# Interface edits in an antibody Fv modelled against the RQC P-site tRNA stabilizing factor

The starting design is an antibody Fv that sits across loops, helices and a strand of the RQC P-site tRNA stabilizing factor from the Terrabacteria group. Nothing here rests on binding measurements; all structures and outcomes are predicted.

Target: MRLDKFLKVSRLIKRRTVANEVSDTGRVFVNGNPAKPAKQVKEGDVIRIEYANRAVTAKILKVPANNVSVQEAPTLYEIIE

Starting design: VH: QVQLVQSGAEVKKPGASVKVSCKASGYTFTLSIINWMRQAPGQGLEWMGWIDPLIGETTYADKFQGRVTFTLDTSISTAYMELSRLRSDDTAVYYCARPPLSISSKDNEDIWGQGTLVTVSS VL: DVVMTQSPLSLPVTLGQPASISCRSSQSLVDDDGSTFLHWYLQKPGQSPQLLIYEVSNRYSGVPDRFSGSGSGTDFTLKISRVEAEDVGVYYCMQASELPLTFGQGTKLEIK

H: and L: mark the binder's heavy and light chains, and unprefixed residues belong to the target. Numbering is sequential along each chain and follows no antibody scheme.

In CDR-L1, L:D31, L:D32 and L:D33 hydrogen-bond to N67, and the first two form salt bridges with K8. H:W50, H:P99, L:L99 and L:L101 gather around V70 and Q71. CDR-H3 holds E72, and H:L54 reaches E78. Each round is compared with the parent, the best design so far.

## Round 1: H:S102R + L:E98I

H:S102 hydrogen-bonds to E72 through both backbone and side chain, while L:E98 only grazes V70. Relative to the parent, the pair seems to leave predicted complex formation unaffected, and it is not kept. H:R102 merely brushes N67 and E72, L:I98 stays peripheral, and L:D31 loses its salt bridge to K8. The contacts do not explain why these losses are tolerated.

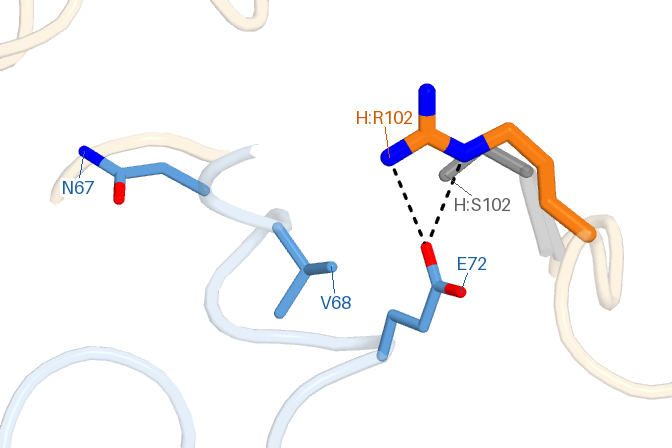
H:S102R, with the old side chain in gray, the new one in orange and target residues N67, V68 and E72 in blue. The close-ups each come from a single predicted structure, whose polar contacts are dashed; the discussion ignores those that don't recur across predictions.

## Round 2: H:S102N + L:F37T

H:S102 bonds to E72, and the L:F37 ring lies against N67, V68 and S69. In simulations of the complex, the variant is predicted to bind less favorably than the parent. No reliable pose emerges. Threonine probably covers less surface than the ring, although either edit could be responsible.

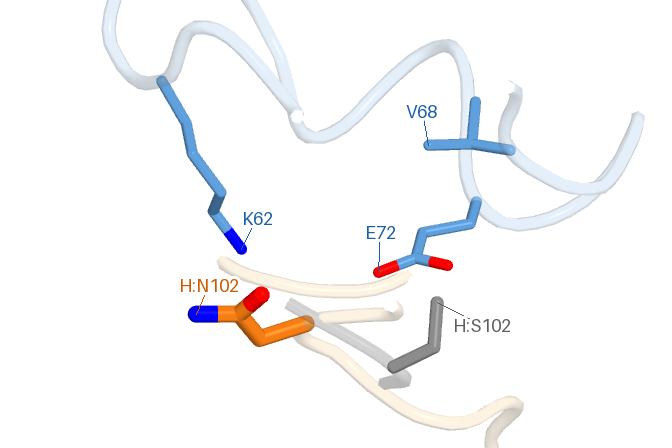
H:S102N with target residues K62, V68 and E72.

## Round 3: L:D31W + L:D33T

Both aspartates hydrogen-bond to N67, and L:D31 also pairs with K8. Against the target, this form is predicted to perform worse than the parent. Its placement is uncertain, but removing two negative charges beside a basic patch plausibly weakens the attraction.

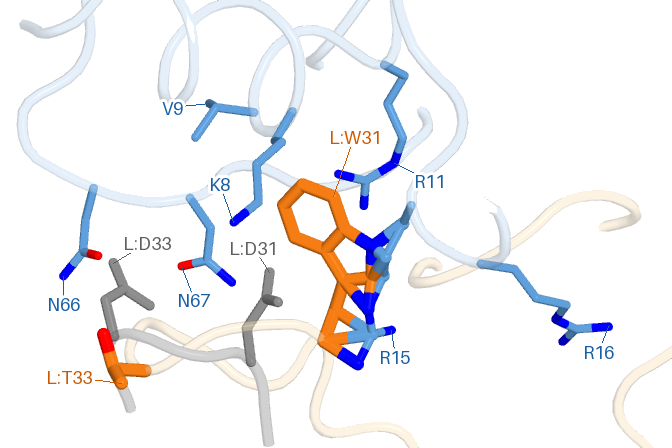
L:D31W + L:D33T with nearby target residues, including K8, R11, R16 and N67.

## Round 4: H:I103S

In CDR-H3, H:I103 rests against K62 and E72, and its backbone bonds to E72. By prediction, the mutant should bind more avidly than the parent, which it replaces. H:S103 keeps that bond, adds a side-chain hydrogen bond to E72 and a backbone bond to K62, and contacts P64. A small hydroxyl group probably suits these charged neighbors better than a branched hydrocarbon.

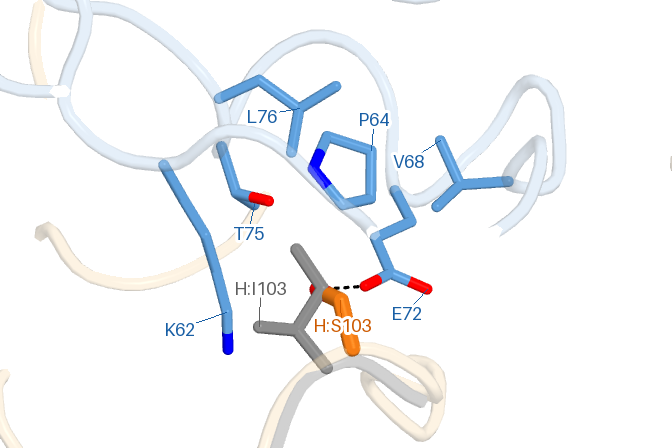
H:I103S with nearby target residues, including K62, P64 and E72.

## Round 5: L:D31E + L:D33H

The two aspartates hold N67, with L:D31 also bridging to K8. The modelled variant is likely to bind far less avidly than the parent. It has no dependable pose. Glutamate preserves the charge, so the cost may lie in its extra length, in the histidine, or in both.

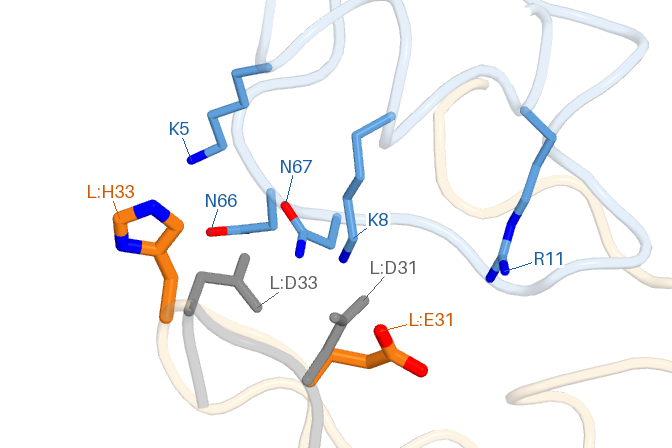
L:D31E + L:D33H laid onto the parent's pose, with target residues including K8, N66 and N67.

## Round 6: L:D32N + L:S97Y

L:D32 pairs with K8 and bonds to N67, while the L:S97 backbone bonds to R11. The variant is dropped, as it is predicted to bind worse than the parent. Both hydrogen bonds survive, but neutral L:N32 cannot form the salt bridge, which may account for the decline.

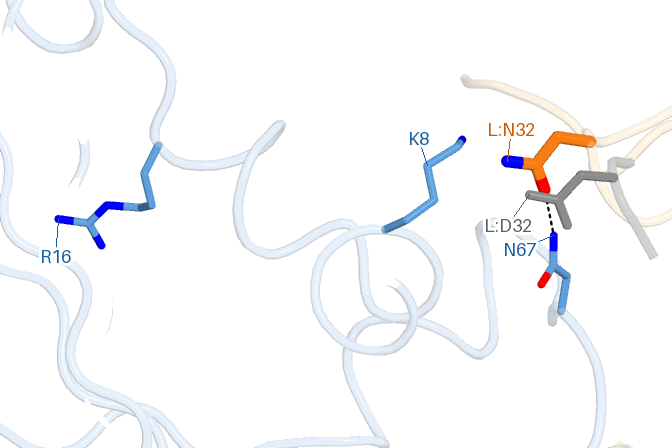
L:D32N with target residues K8, R16 and N67.

## Round 7: H:P99A + L:S35T

H:P99 sits against Q71, and L:S35 skims N66 and N67. Relative to the parent, the pair seems to strongly disfavor complex formation in the model. The geometry is unresolved. Losing proline may loosen CDR-H3, or threonine may crowd CDR-L1.

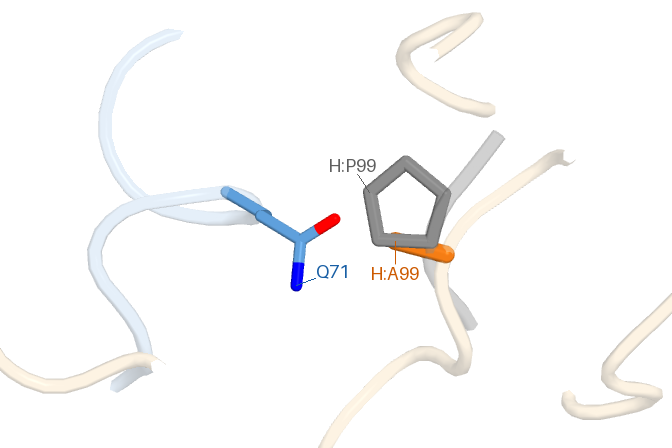
H:P99A with target residue Q71.

## Round 8: H:L101G + L:D32S

H:L101 leans on E72, and L:D32 engages K8 and N67. In simulations, the variant is computed to bind far less favorably than the parent. It cannot be placed reliably, but the edits remove a packing side chain and a charge, probably weakening two patches at once.

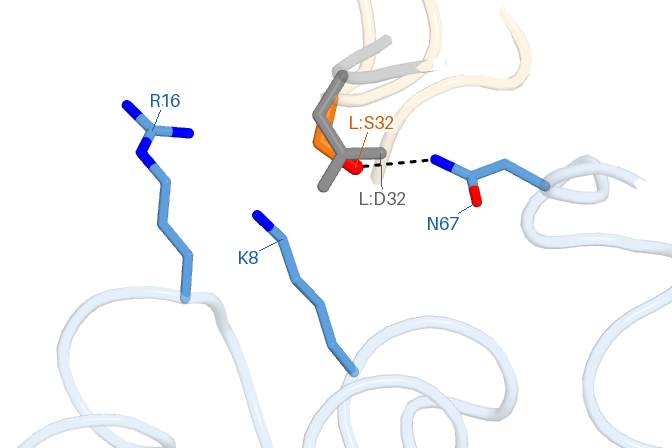
L:D32S with target residues K8, R16 and N67.

## Round 9: H:L31K + L:D32S

H:L31 makes only marginal contact with T75, whereas L:D32 bonds to K8 and N67. This form is predicted to perform far worse against the target than the parent. No trustworthy structure results. The charge lost at L:D32, as in rounds 6 and 8, is a plausible cause.

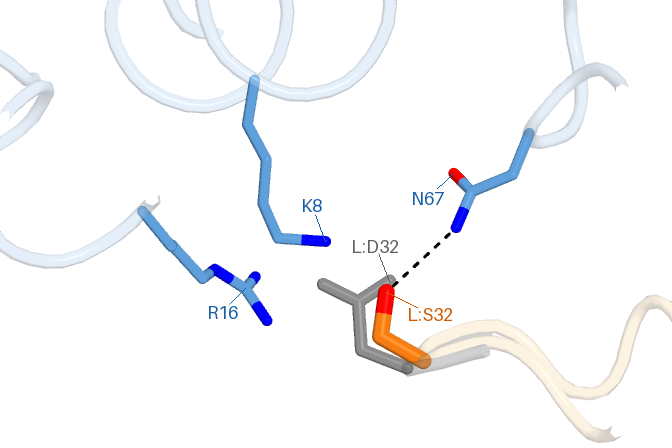
L:D32S beside target residues K8, R16 and N67.

## Round 10: H:L54H + L:F37L

H:L54 contacts E78, and L:F37 covers N67 through S69. The mutant is expected to bind much less avidly than the parent. Its pose is uncertain. Leucine may be a poor substitute for the flat ring, but the histidine's share cannot be separated.

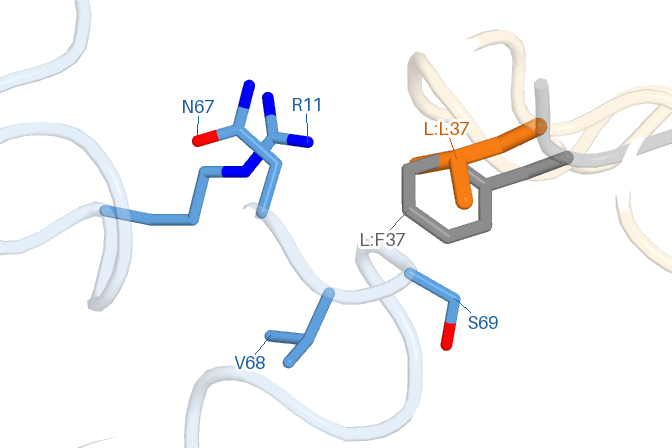
L:F37L with target residues R11, N67, V68 and S69.

## Round 11: H:I55Y + L:S97Y

In CDR-H2, H:I55 touches I79, while the L:S97 backbone bonds to R11. The modelled variant is likely to bind more avidly than the parent, and both edits are carried forward. H:Y55 lies along E78 and I79 and hydrogen-bonds to the backbone of Y77 and I79, whereas L:Y97 simply retains the R11 bond. A ring bearing a hydroxyl appears to suit this strand, though neither edit is tested alone.

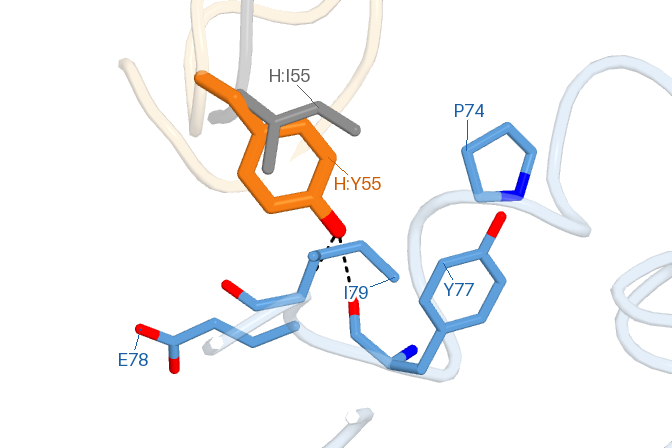
H:I55Y with target residues P74, Y77, E78 and I79.

## Round 12: H:S102Y + L:D31Y

H:S102 bonds to E72, and L:D31 to K8 and N67. The variant is dropped, with predicted binding far worse than the parent's. The pose shifts, and H:Y102 keeps only its backbone bond to E72. L:Y31 loses its bonds to K8 and N67 and gains one to R11, which L:Y97 releases. The rings are probably too bulky to reproduce the short polar contacts.

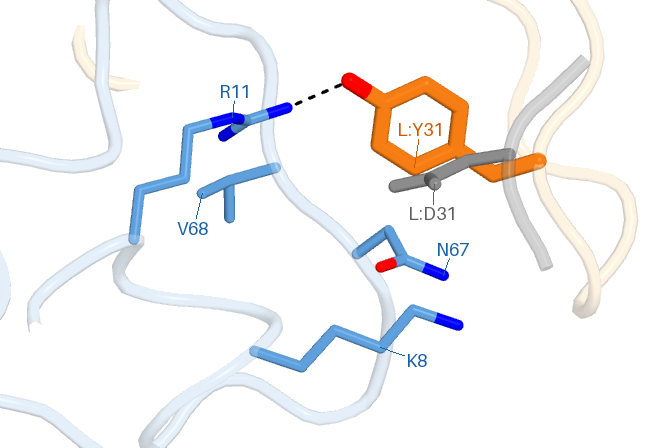
L:D31Y with target residues K8, R11, N67 and V68.

## Round 13: H:S32G + L:D32S

H:S32 grazes T75, and L:D32 engages K8 and N67. Relative to the parent, the pair seems to disfavor predicted complex formation. H:G32 remains marginal and L:S32 still bonds to N67, but K8 loses its salt bridges to both L:D31 and the replaced aspartate. That loss is the likely cause.

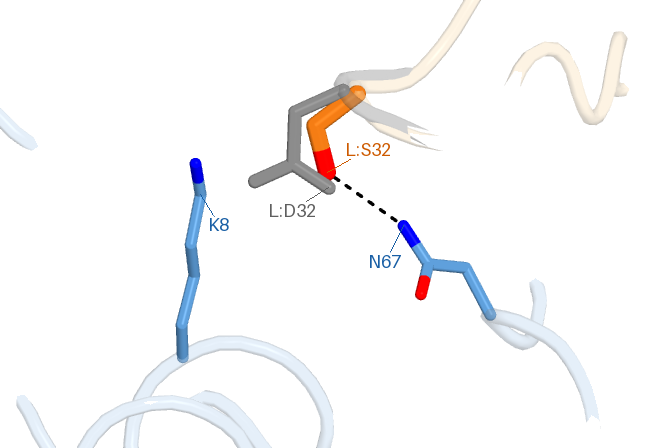
L:D32S with target residues K8 and N67.

## Round 14: H:S103K + L:S35A

H:S103 bonds to E72 through backbone and hydroxyl, while L:S35 lightly touches N66 and N67. In simulations, the variant is predicted to bind much less favorably than the parent. The complex is poorly defined. Lysine might be too long for this site or be repelled by nearby K62, and the alanine may also contribute.

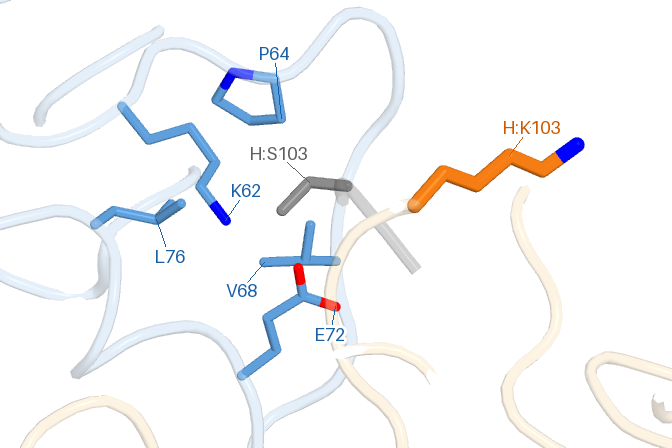
H:S103K laid onto the parent's pose, with target residues including K62, P64 and E72.

## Round 15: L:D32S + L:Y97T

L:D32 holds K8 and N67, and the L:Y97 backbone bonds to R11. Against the target, this form is predicted to perform worse than the parent. The N67 and R11 bonds persist, but K8 again loses its pairing with CDR-L1, including L:D31. This points to the missing charge more than to the threonine.

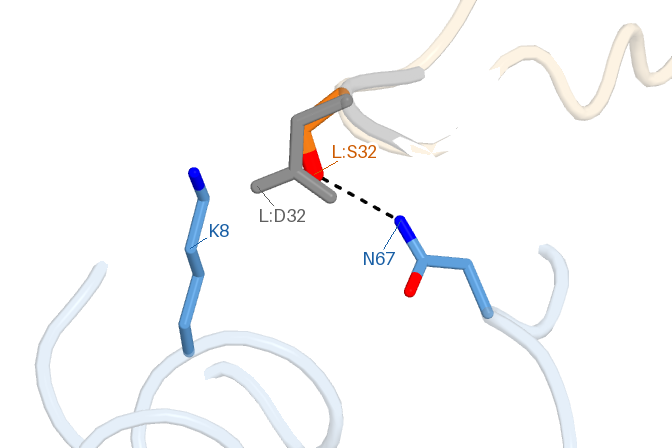
L:D32S near target residues K8 and N67.

## Round 16: H:L31K + H:D52V

H:L31 and H:D52 scarcely reach T75 and P74, respectively. By prediction, the mutant should bind far more avidly than the parent, and both edits are kept. H:K31 stays peripheral, while H:V52 settles against P74. H:W50 now contacts P74 too, H:Y55 bonds to that proline's backbone, and H:I33 meets Q71. Replacing a carboxylate beside the nonpolar proline ring probably lets the surfaces close together, although a contribution from the lysine is not excluded.

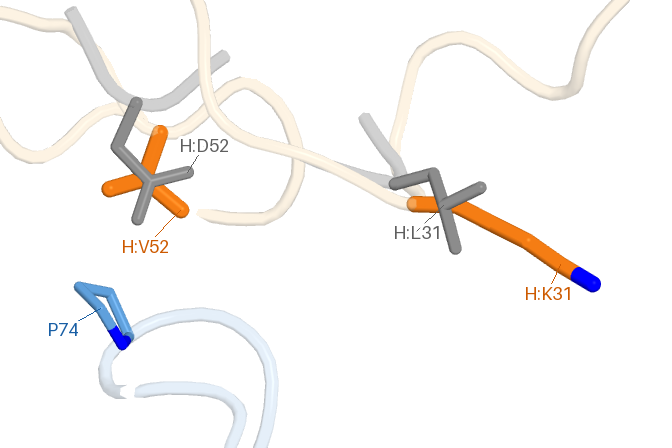
H:L31K + H:D52V with target residue P74.

## Round 17: H:I33G + H:S103N

H:I33 rests on Q71 and P74, and H:S103 bonds to K62 and E72. The modelled variant is likely to bind far less avidly than the parent. H:G33 makes no lasting contact, and H:N103 only brushes K62. In the shifted pose, H:Y55 loses P74 and E78, and L:A96 loses Q71. A new salt bridge from H:E57 to K14 apparently cannot offset the lost packing and hydrogen bonds.

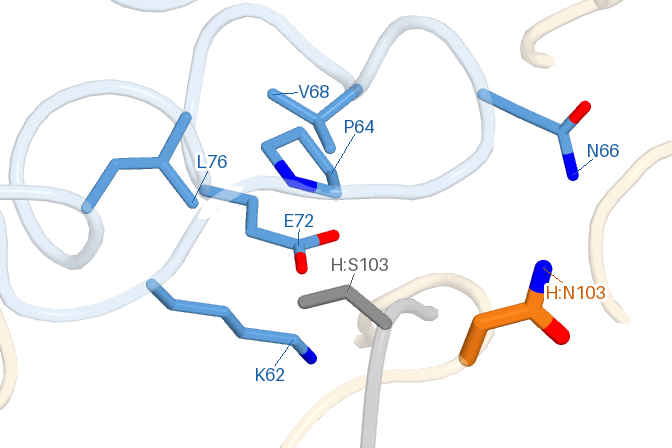
H:S103N with nearby target residues, including K62, P64 and E72.

## Round 18: L:F37V

L:F37 spans N67, V68 and S69. The variant is dropped because it is predicted to bind worse than the parent. L:V37 reaches only S69. This single edit suggests that the target loop needs the breadth of the ring, consistent with rounds 2 and 10.

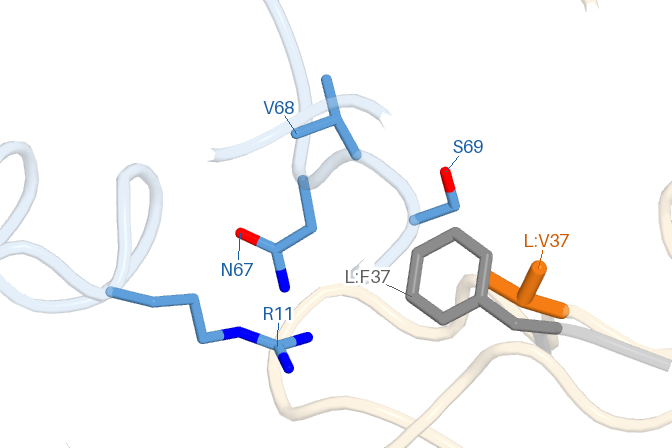
L:F37V with target residues R11, N67, V68 and S69.

## The final design and the target's preferences

The best design is the round 16 variant, H:L31K + H:D52V + H:I55Y + H:I103S + L:S97Y. It is predicted to bind far better than the starting design, and its interface is modelled with confidence.

Final design: VH: QVQLVQSGAEVKKPGASVKVSCKASGYTFTKSIINWMRQAPGQGLEWMGWIVPLYGETTYADKFQGRVTFTLDTSISTAYMELSRLRSDDTAVYYCARPPLSSSSKDNEDIWGQGTLVTVSS VL: DVVMTQSPLSLPVTLGQPASISCRSSQSLVDDDGSTFLHWYLQKPGQSPQLLIYEVSNRYSGVPDRFSGSGSGTDFTLKISRVEAEDVGVYYCMQAYELPLTFGQGTKLEIK

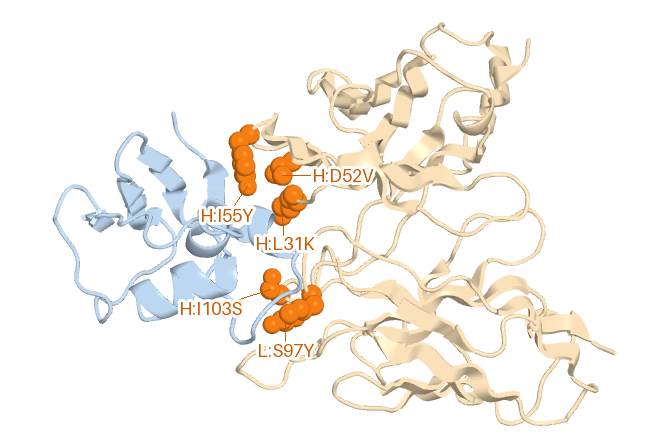
The whole final complex, with the target in pale blue, the binder in pale orange and side chains that differ from the start as orange spheres.

Facing K5, K8 and N67, the predictions favor short acidic side chains at L:D31, L:D32 and L:D33, with the aromatic L:F37 covering N67 through S69. Around V70, Q71 and P74, they favor a largely nonpolar surface built from H:I33, H:W50, H:V52 and H:P99. H:N35, L:A96, L:L99 and L:L101 complete this center, although they, like H:W50, are never varied.

At K62 and E72, the preferred arrangement is a small hydroxyl side chain at H:S103, alongside H:S102 and the packing residue H:L101. Along Y77 to I79, it is H:L54 beside the hydrogen-bonding ring of H:Y55. Light-chain position 97 reaches R11 through its backbone with serine, threonine or tyrosine alike.

The predictions argue against neutralizing or enlarging the CDR-L1 aspartates, shrinking L:F37, trimming the central packing residues, placing an acid against P74, or putting a larger residue in place of H:S103. Only H:I103S and L:F37V are tested singly, so the other preferences are inferred from paired edits and modelled contacts.